Scientist: The target is an alpha/beta hydrolase from Bacillota, possibly a single domain of it: MKTTKFYLAKIPVIIWSVESDKVFIYVHGKMSNKESAKLFASIAQSRGYQTISFDLPEHGERKDENYRCNVFNGVFDLRQISAYALANWKTVSLYACSLGAYFSLQAYKDCINCRYGISYQKYV

The starting nanobody is: QVQLVESGGGLVQAGDSLRLACAASGIIFSLSAIGWFRQAPGKEREYIARIGMNGGTTYYADSVKGRYTISRDNAKNTAYLQMNSLKPEDTANYYCAANGVTESGGLDSVFNYWGQGTQVTVSS

Backbone model:
């Protein structure tokens, strides 16, 4: 499966699969990392979706940072990933696990007023 | 040092065409979405077009759909806005903007880097 790895500011990111107009933001759970999206991304690809995954604070490549995995930091990072996704895909959906789902509910409670023609779908 | 420089503006007659260019530096252009905005005197800035990092995902505002075409050349780090069938109502200062990926850039909105603008004037 095609992957593109980069840093969005200091957030480690993987974009999975070949180009599409549709993306899932994958938010991993506790004790996990951005690579855990691989199985989800292969299923999403079969449905015509790309997947973007990233490491939450204190996870994956970020274990040695002073940036703690709390609601403020998790929500802030997810909002940055969301802004990137909104700029690059027509349809943006969410898949979130456990801790990631909690941050997602907090991050997206104010997104009802987004104006740029992009759809959100939430999955838990 | 992110820099976006618009060019190609000018004075034209109704019905004419113009091609605007946006030359980018200081961003990873191939990972960055590019948008075009315009602002007429006394009016709010209008989001008119966007092209995603891979060139396959585009957005056009209804006011320009069918008349404007956005494109990109990643080898030249340049995006283009082809404007056809220009009307006096298209008179505005035209800005390119990027959801740019940099080693130090944070994203606090959909578009975080802006050019200085190029004036387009369409006489009747």

How does it sit?

Colleague: All structures and binding effects here are computed estimates, which experiments would have to confirm. Numbering is sequential along each chain, without an antibody scheme.

In CDR1, Leu31 packs against target Phe6 and hydrogen-bonds through its backbone to target Tyr84, while Ala33 rests on target Ala87. In CDR2, Met53 lies against target Ile15, Asn88 and Trp89, Asn54 meets target Glu19, and Thr57 reaches target Asp21, Trp89 and Lys90. In CDR3, Asn99 hydrogen-bonds to the backbone of target Ala83, Asn99 and Val110 touch target Ala87, and Val101 covers target Phe6 and Tyr84.

Scientist: Call the best design so far the parent. What does R50Y do to it?

Colleague: It is predicted to weaken binding greatly. Binder Arg50 only grazes target Leu86, Ala87, Trp89 and Lys90, yet with tyrosine no reliable binding arrangement emerges. A rigid ring may fit poorly at this helix end. The parent stays.

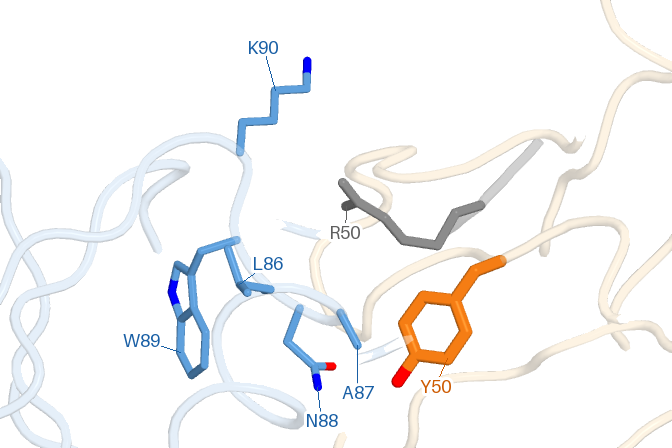
R50Y beside target Leu86 to Lys90, with the old side chain gray, the new one orange and target residues blue. Here and below, any dashes link polar atoms that lie close in one sampled model; the discussion ignores those that don't recur across predictions.

Scientist: And L31M?

Colleague: The modelled interface deteriorates, so leucine stays. Binder Leu31 sits on target Phe6, whereas the methionine variant cannot be placed with confidence. Leucine's compact, branched shape may suit that ring better than a flexible chain.

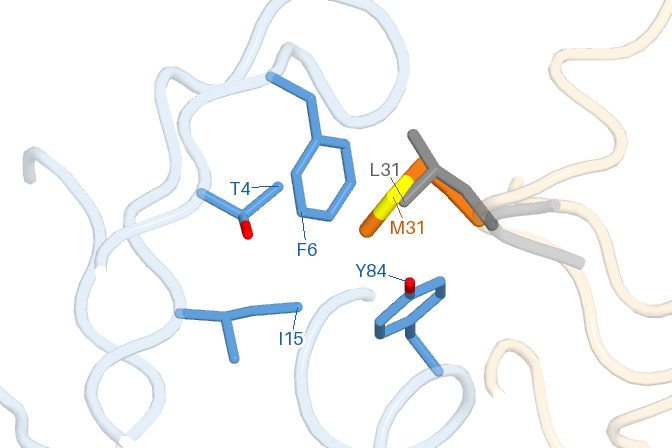
L31M near target Thr4, Phe6, Ile15 and Tyr84.

Scientist: What about V101I?

Colleague: Predicted binding is about the same, and the parent keeps valine. Isoleucine holds the contact with target Tyr84 but loses that with Phe6, so the extra carbon brings no evident benefit.

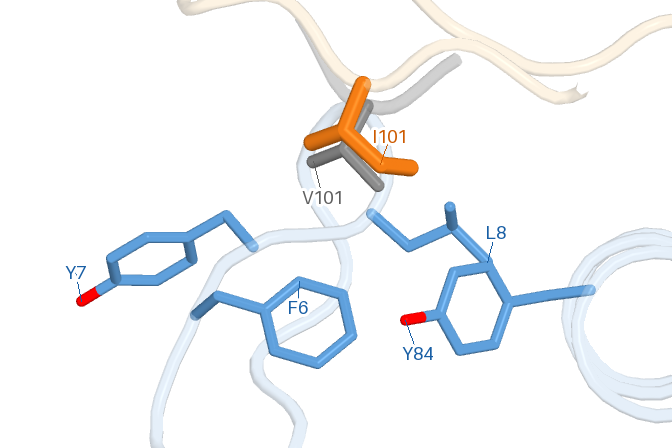
V101I with target Phe6, Tyr7, Leu8 and Tyr84.

Scientist: How does G105R fare?

Colleague: It is predicted to bind better and becomes the parent. Glycine only brushes target Ala9. Arginine lies along target Tyr7 and Lys10, hydrogen-bonds to the Glu61 backbone and forms a salt bridge with Glu65. Its length and positive charge plausibly suit this acidic loop.

The pose shifts too. Binder Thr102 pairs backbones with target Tyr7, Leu31 reaches target Thr4, and Asn54 hydrogen-bonds to target Glu19. Meanwhile binder Met53 leaves target Ile15, and Asn99 loses target Ala83 and Ala87.

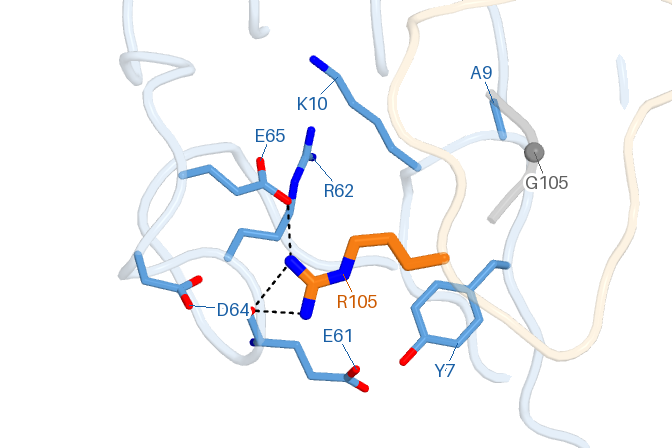
G105R near target Tyr7, Lys10, Glu61 and Glu65, with the old binder laid onto the new pose.

Scientist: What happens with M53E?

Colleague: The modelled interface deteriorates sharply, and the change is dropped. Binder Met53 packs against target Asn88 and Trp89, its backbone hydrogen-bonding to Asn88. Glutamate leaves the docking uncertain, perhaps because partly burying a charge against tryptophan is costly.

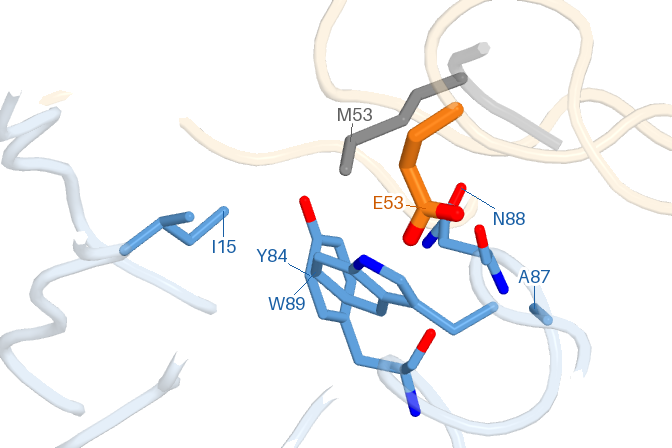
M53E near target Ile15, Asn88 and Trp89, with the variant laid onto the earlier pose.

Scientist: And A33Q?

Colleague: That variant is predicted to bind far worse, so alanine remains. In this parent it lightly touches target Ala87 and Asn88, and glutamine yields no dependable placement. There may be little room so near the helix.

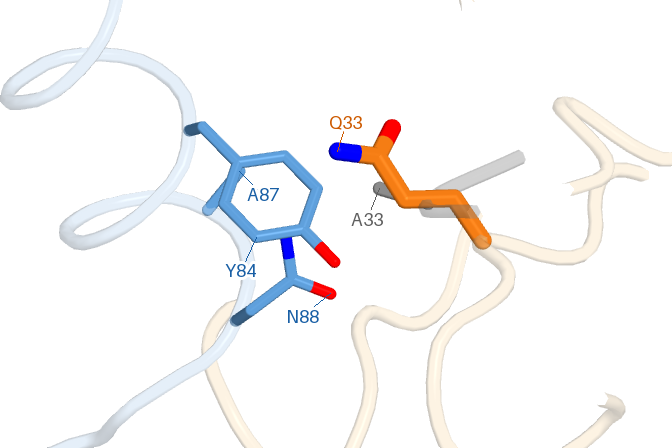
A33Q beside target Tyr84, Ala87 and Asn88.

Scientist: Next door, what does S32L do?

Colleague: It is predicted to weaken binding severely and is discarded. Binder Ser32 scarcely meets target Asn88, so the contacts don't explain why leucine leaves the complex unresolved. An effect on CDR1's shape is possible.

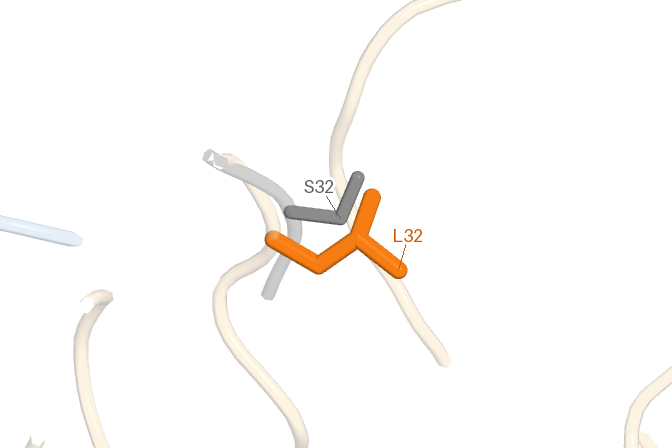
S32L, with no target residue close enough to be drawn.

Scientist: This round combines R50I+T57E+G100L. What follows?

Colleague: The modelled interface deteriorates badly, and the parent stands. Binder Arg50 now rests on target Ala87, and Thr57 hydrogen-bonds to that residue's backbone while touching target Trp89 and Lys90. Binder Gly100 skims target Tyr7 to Ala9. The variant has no trustworthy pose, and no single change can be blamed.

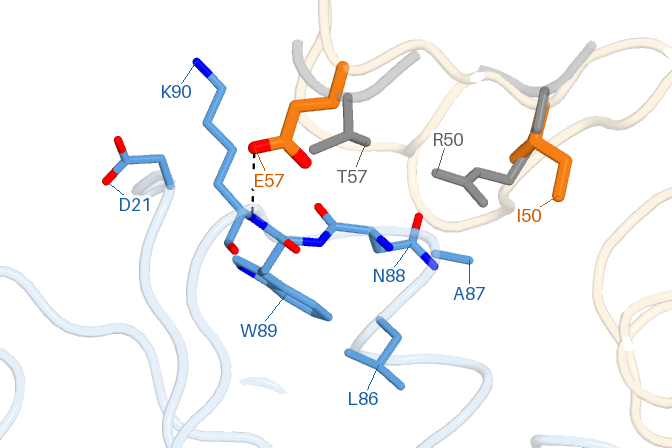
T57E and R50I near target Asp21, Ala87, Trp89 and Lys90.

Scientist: What about G52D+G56N+S109N?

Colleague: It is predicted to bind much worse and is set aside. Binder Gly52 and Gly56 sit at the fringe of target Ala87, Asn88 and Lys90, while Ser109 contacts target Phe76. The variant's placement is uncertain. Replacing glycines could crowd or strain CDR2, but the changes aren't separated.

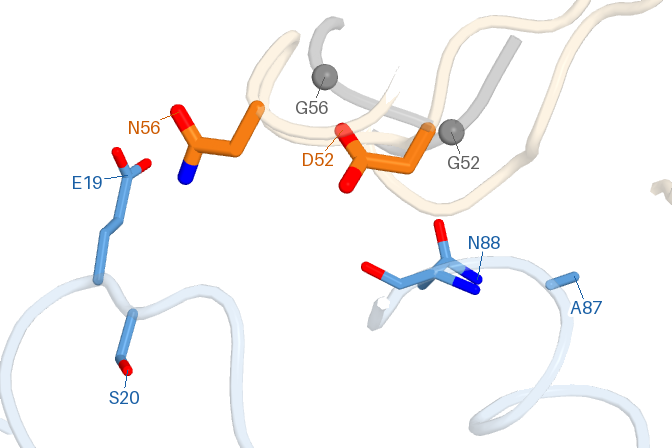
G52D and G56N with target Glu19, Ser20, Ala87 and Asn88.

Scientist: And R50N?

Colleague: The modelled interface improves greatly, making this the parent. Where arginine leans on target Ala87, asparagine hydrogen-bonds to its backbone. Helix ends often expose backbone groups, and a short polar side chain may reach them where arginine or tyrosine is too bulky.

The nanobody also moves. Its Met53 regains target Ile15, Asn99 recovers the bond to target Ala83, and Asn54 switches its hydrogen bond from target Glu19 to Gln50. Binder Leu31 loses target Thr4, and Thr102 loses its pairing with target Tyr7.

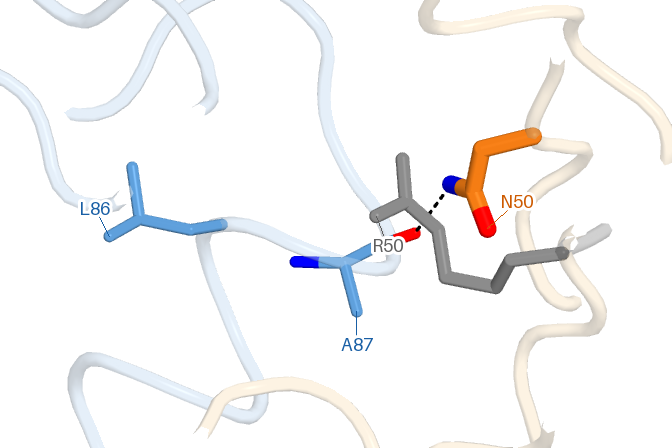
R50N beside target Leu86 and Ala87.

Scientist: How does A33R+N54Y do?

Colleague: The pair is predicted to weaken binding greatly and isn't kept. Binder Ala33 sits against target Ala87, and Asn54 engages target Glu19 and Gln50. With both enlarged, no convincing complex appears. Crowding at position 33 would agree with A33Q, though the tyrosine may contribute.

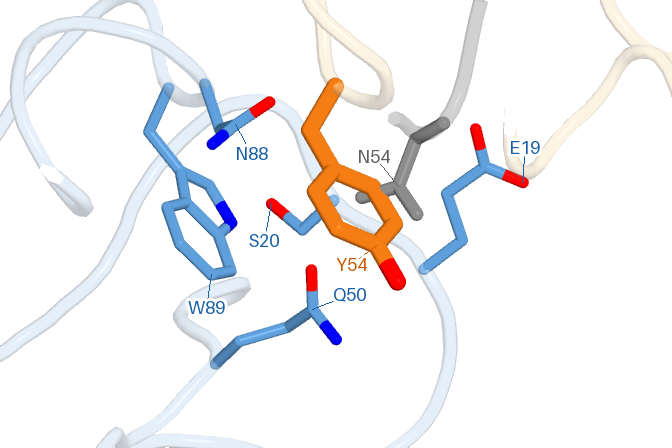
N54Y near target Glu19, Ser20, Gln50 and Trp89.

Scientist: What does M53L do?

Colleague: Predicted binding is essentially level, so methionine stays. Leucine keeps the contacts with target Asn88 and Trp89 but misses Ile15. In a shifted pose, binder Tyr47 meets target Gln121 and Asn54 bonds to the backbone of target Ser20, while Asn99 loses its bond to target Ala83. Alongside M53E, this suggests that hydrophobic character matters more here than exact shape.

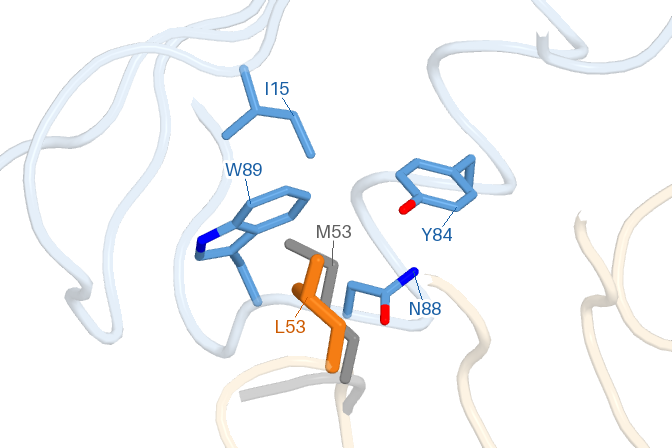
M53L with target Ile15, Tyr84, Asn88 and Trp89.

Scientist: And N99F+G100A?

Colleague: Together they are predicted to strengthen binding, and both enter the parent. Phenylalanine gives up asparagine's hydrogen bond and spreads across target Ala83, Tyr84 and Ala87, a largely nonpolar helix face that probably welcomes it. Binder Ala100, like the glycine, has no stable target contact, though its contribution isn't isolated. Elsewhere, binder Asn54 gains a bond to the backbone of target Ser20, and Arg105 gains packing against target Tyr7.

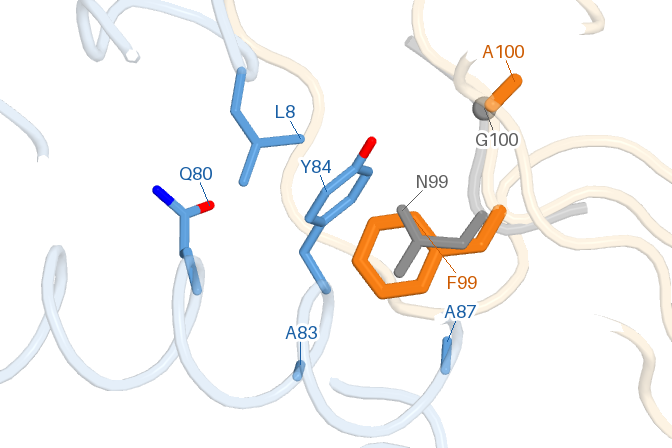
N99F and G100A near target Leu8, Ala83, Tyr84 and Ala87.

Scientist: What comes of G106D+L107K?

Colleague: The modelled interface is about as good as before, and the parent is unchanged. Aspartate loses glycine's faint contact with target Ala9 and Lys10, while lysine, like leucine, just brushes target Ala9. Such peripheral side chains may explain why the charges are tolerated.

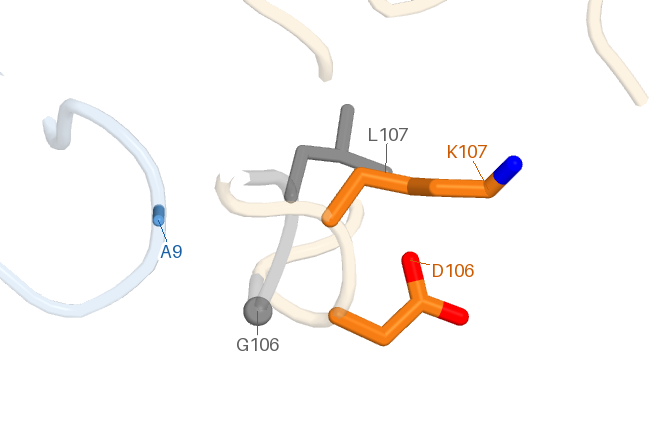
L107K and G106D beside target Ala9.

Scientist: And L31F+S32D+N54H?

Colleague: This design is predicted to bind far worse and is dropped. In the parent, Leu31 engages target Phe6 and Tyr84, Ser32 grazes target Asn88, and Asn54 meets target Glu19, Ser20 and Gln50. The variant cannot be docked reliably. Each position has featured in an earlier setback, so any could be responsible.

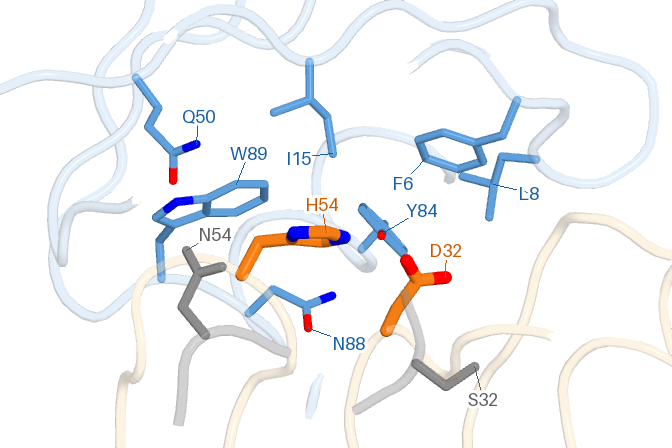
N54H and S32D near target Phe6, Gln50, Tyr84 and Asn88, with the variant laid onto the earlier pose.

Scientist: What about T58Q+L107I+D108E?

Colleague: The modelled interface deteriorates steeply, so none is kept. Binder Thr58 packs against target Asn88 and Trp89, whereas glutamine makes no lasting contact. Binder Ile107 still skims target Ala9, and Glu108 loses aspartate's light touch on target Phe76 and Gln80. The lost threonine packing is a plausible cause, but this round doesn't isolate it.

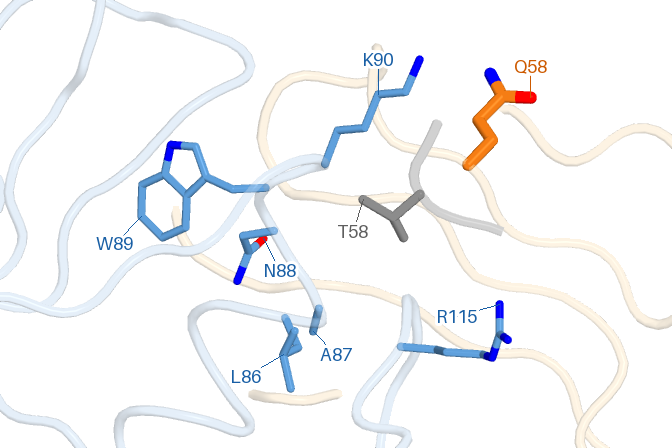
T58Q near target Asn88, Trp89, Lys90 and Arg115.

Scientist: How does F99M+V110L+F111L fare?

Colleague: It is predicted to bind better and becomes the parent. Binder Met99 keeps target Ala83 and Tyr84 but releases Ala87. Position 110 trades packing against target Tyr123 for a glancing contact with Ala9. Binder Leu111 settles against target Leu8 and Gln80, where phenylalanine has no consistent partner.

As the pose shifts, binder Ala100 and Thr102 pair backbones with target Ala9 and Tyr7, respectively, and Thr57 bonds to the backbone of target Asn88. Binder Met53 loses target Ile15, and Asn54 its bonds to target Ser20 and Gln50. The changes may jointly let CDR3 lie closer along the target strand.

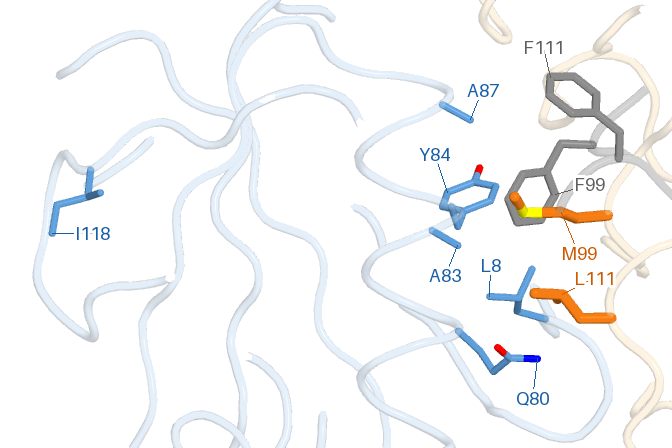
F99M and F111L with target Leu8, Gln80, Ala83 and Tyr84.

Scientist: Which design is best overall?

Colleague: That one, carrying R50N+N99M+G100A+G105R+V110L+F111L. It is predicted to bind far better than the start, with a confidently modelled interface.

Its sequence is: QVQLVESGGGLVQAGDSLRLACAASGIIFSLSAIGWFRQAPGKEREYIANIGMNGGTTYYADSVKGRYTISRDNAKNTAYLQMNSLKPEDTANYYCAAMAVTESRGLDSLLNYWGQGTQVTVSS

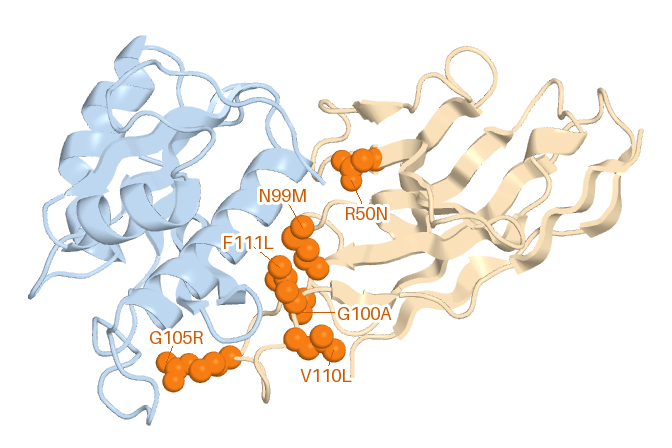
The final complex, with the target pale blue, the binder pale orange and side chains that differ from the start as orange spheres.

Scientist: So what does this target want from a binder?

Colleague: The predictions favor hydrophobic cover for its exposed nonpolar surface: binder Leu31 and Val101 around target Phe6 and Tyr84, methionine or leucine at 53 against target Trp89, and, on evidence from combined changes, a nonpolar residue at 99 on the helix with Leu111 by target Leu8.

The clearest individual gains are polar: a short asparagine at binder position 50 for the backbone of target Ala87, and a long arginine at 105, which ends up forming salt bridges with target Asp64 and Glu65. The favored CDR3 also pairs its backbone at 100, 102 and 106 with target Tyr7 and Ala9.

The predictions argue for keeping binder Ser32 and Ala33 small, and against an aromatic ring at 50, a negative charge at 53 or methionine at 31. More tentatively, they favor leaving binder Asn54, Thr57, Thr58 and the CDR2 glycines alone.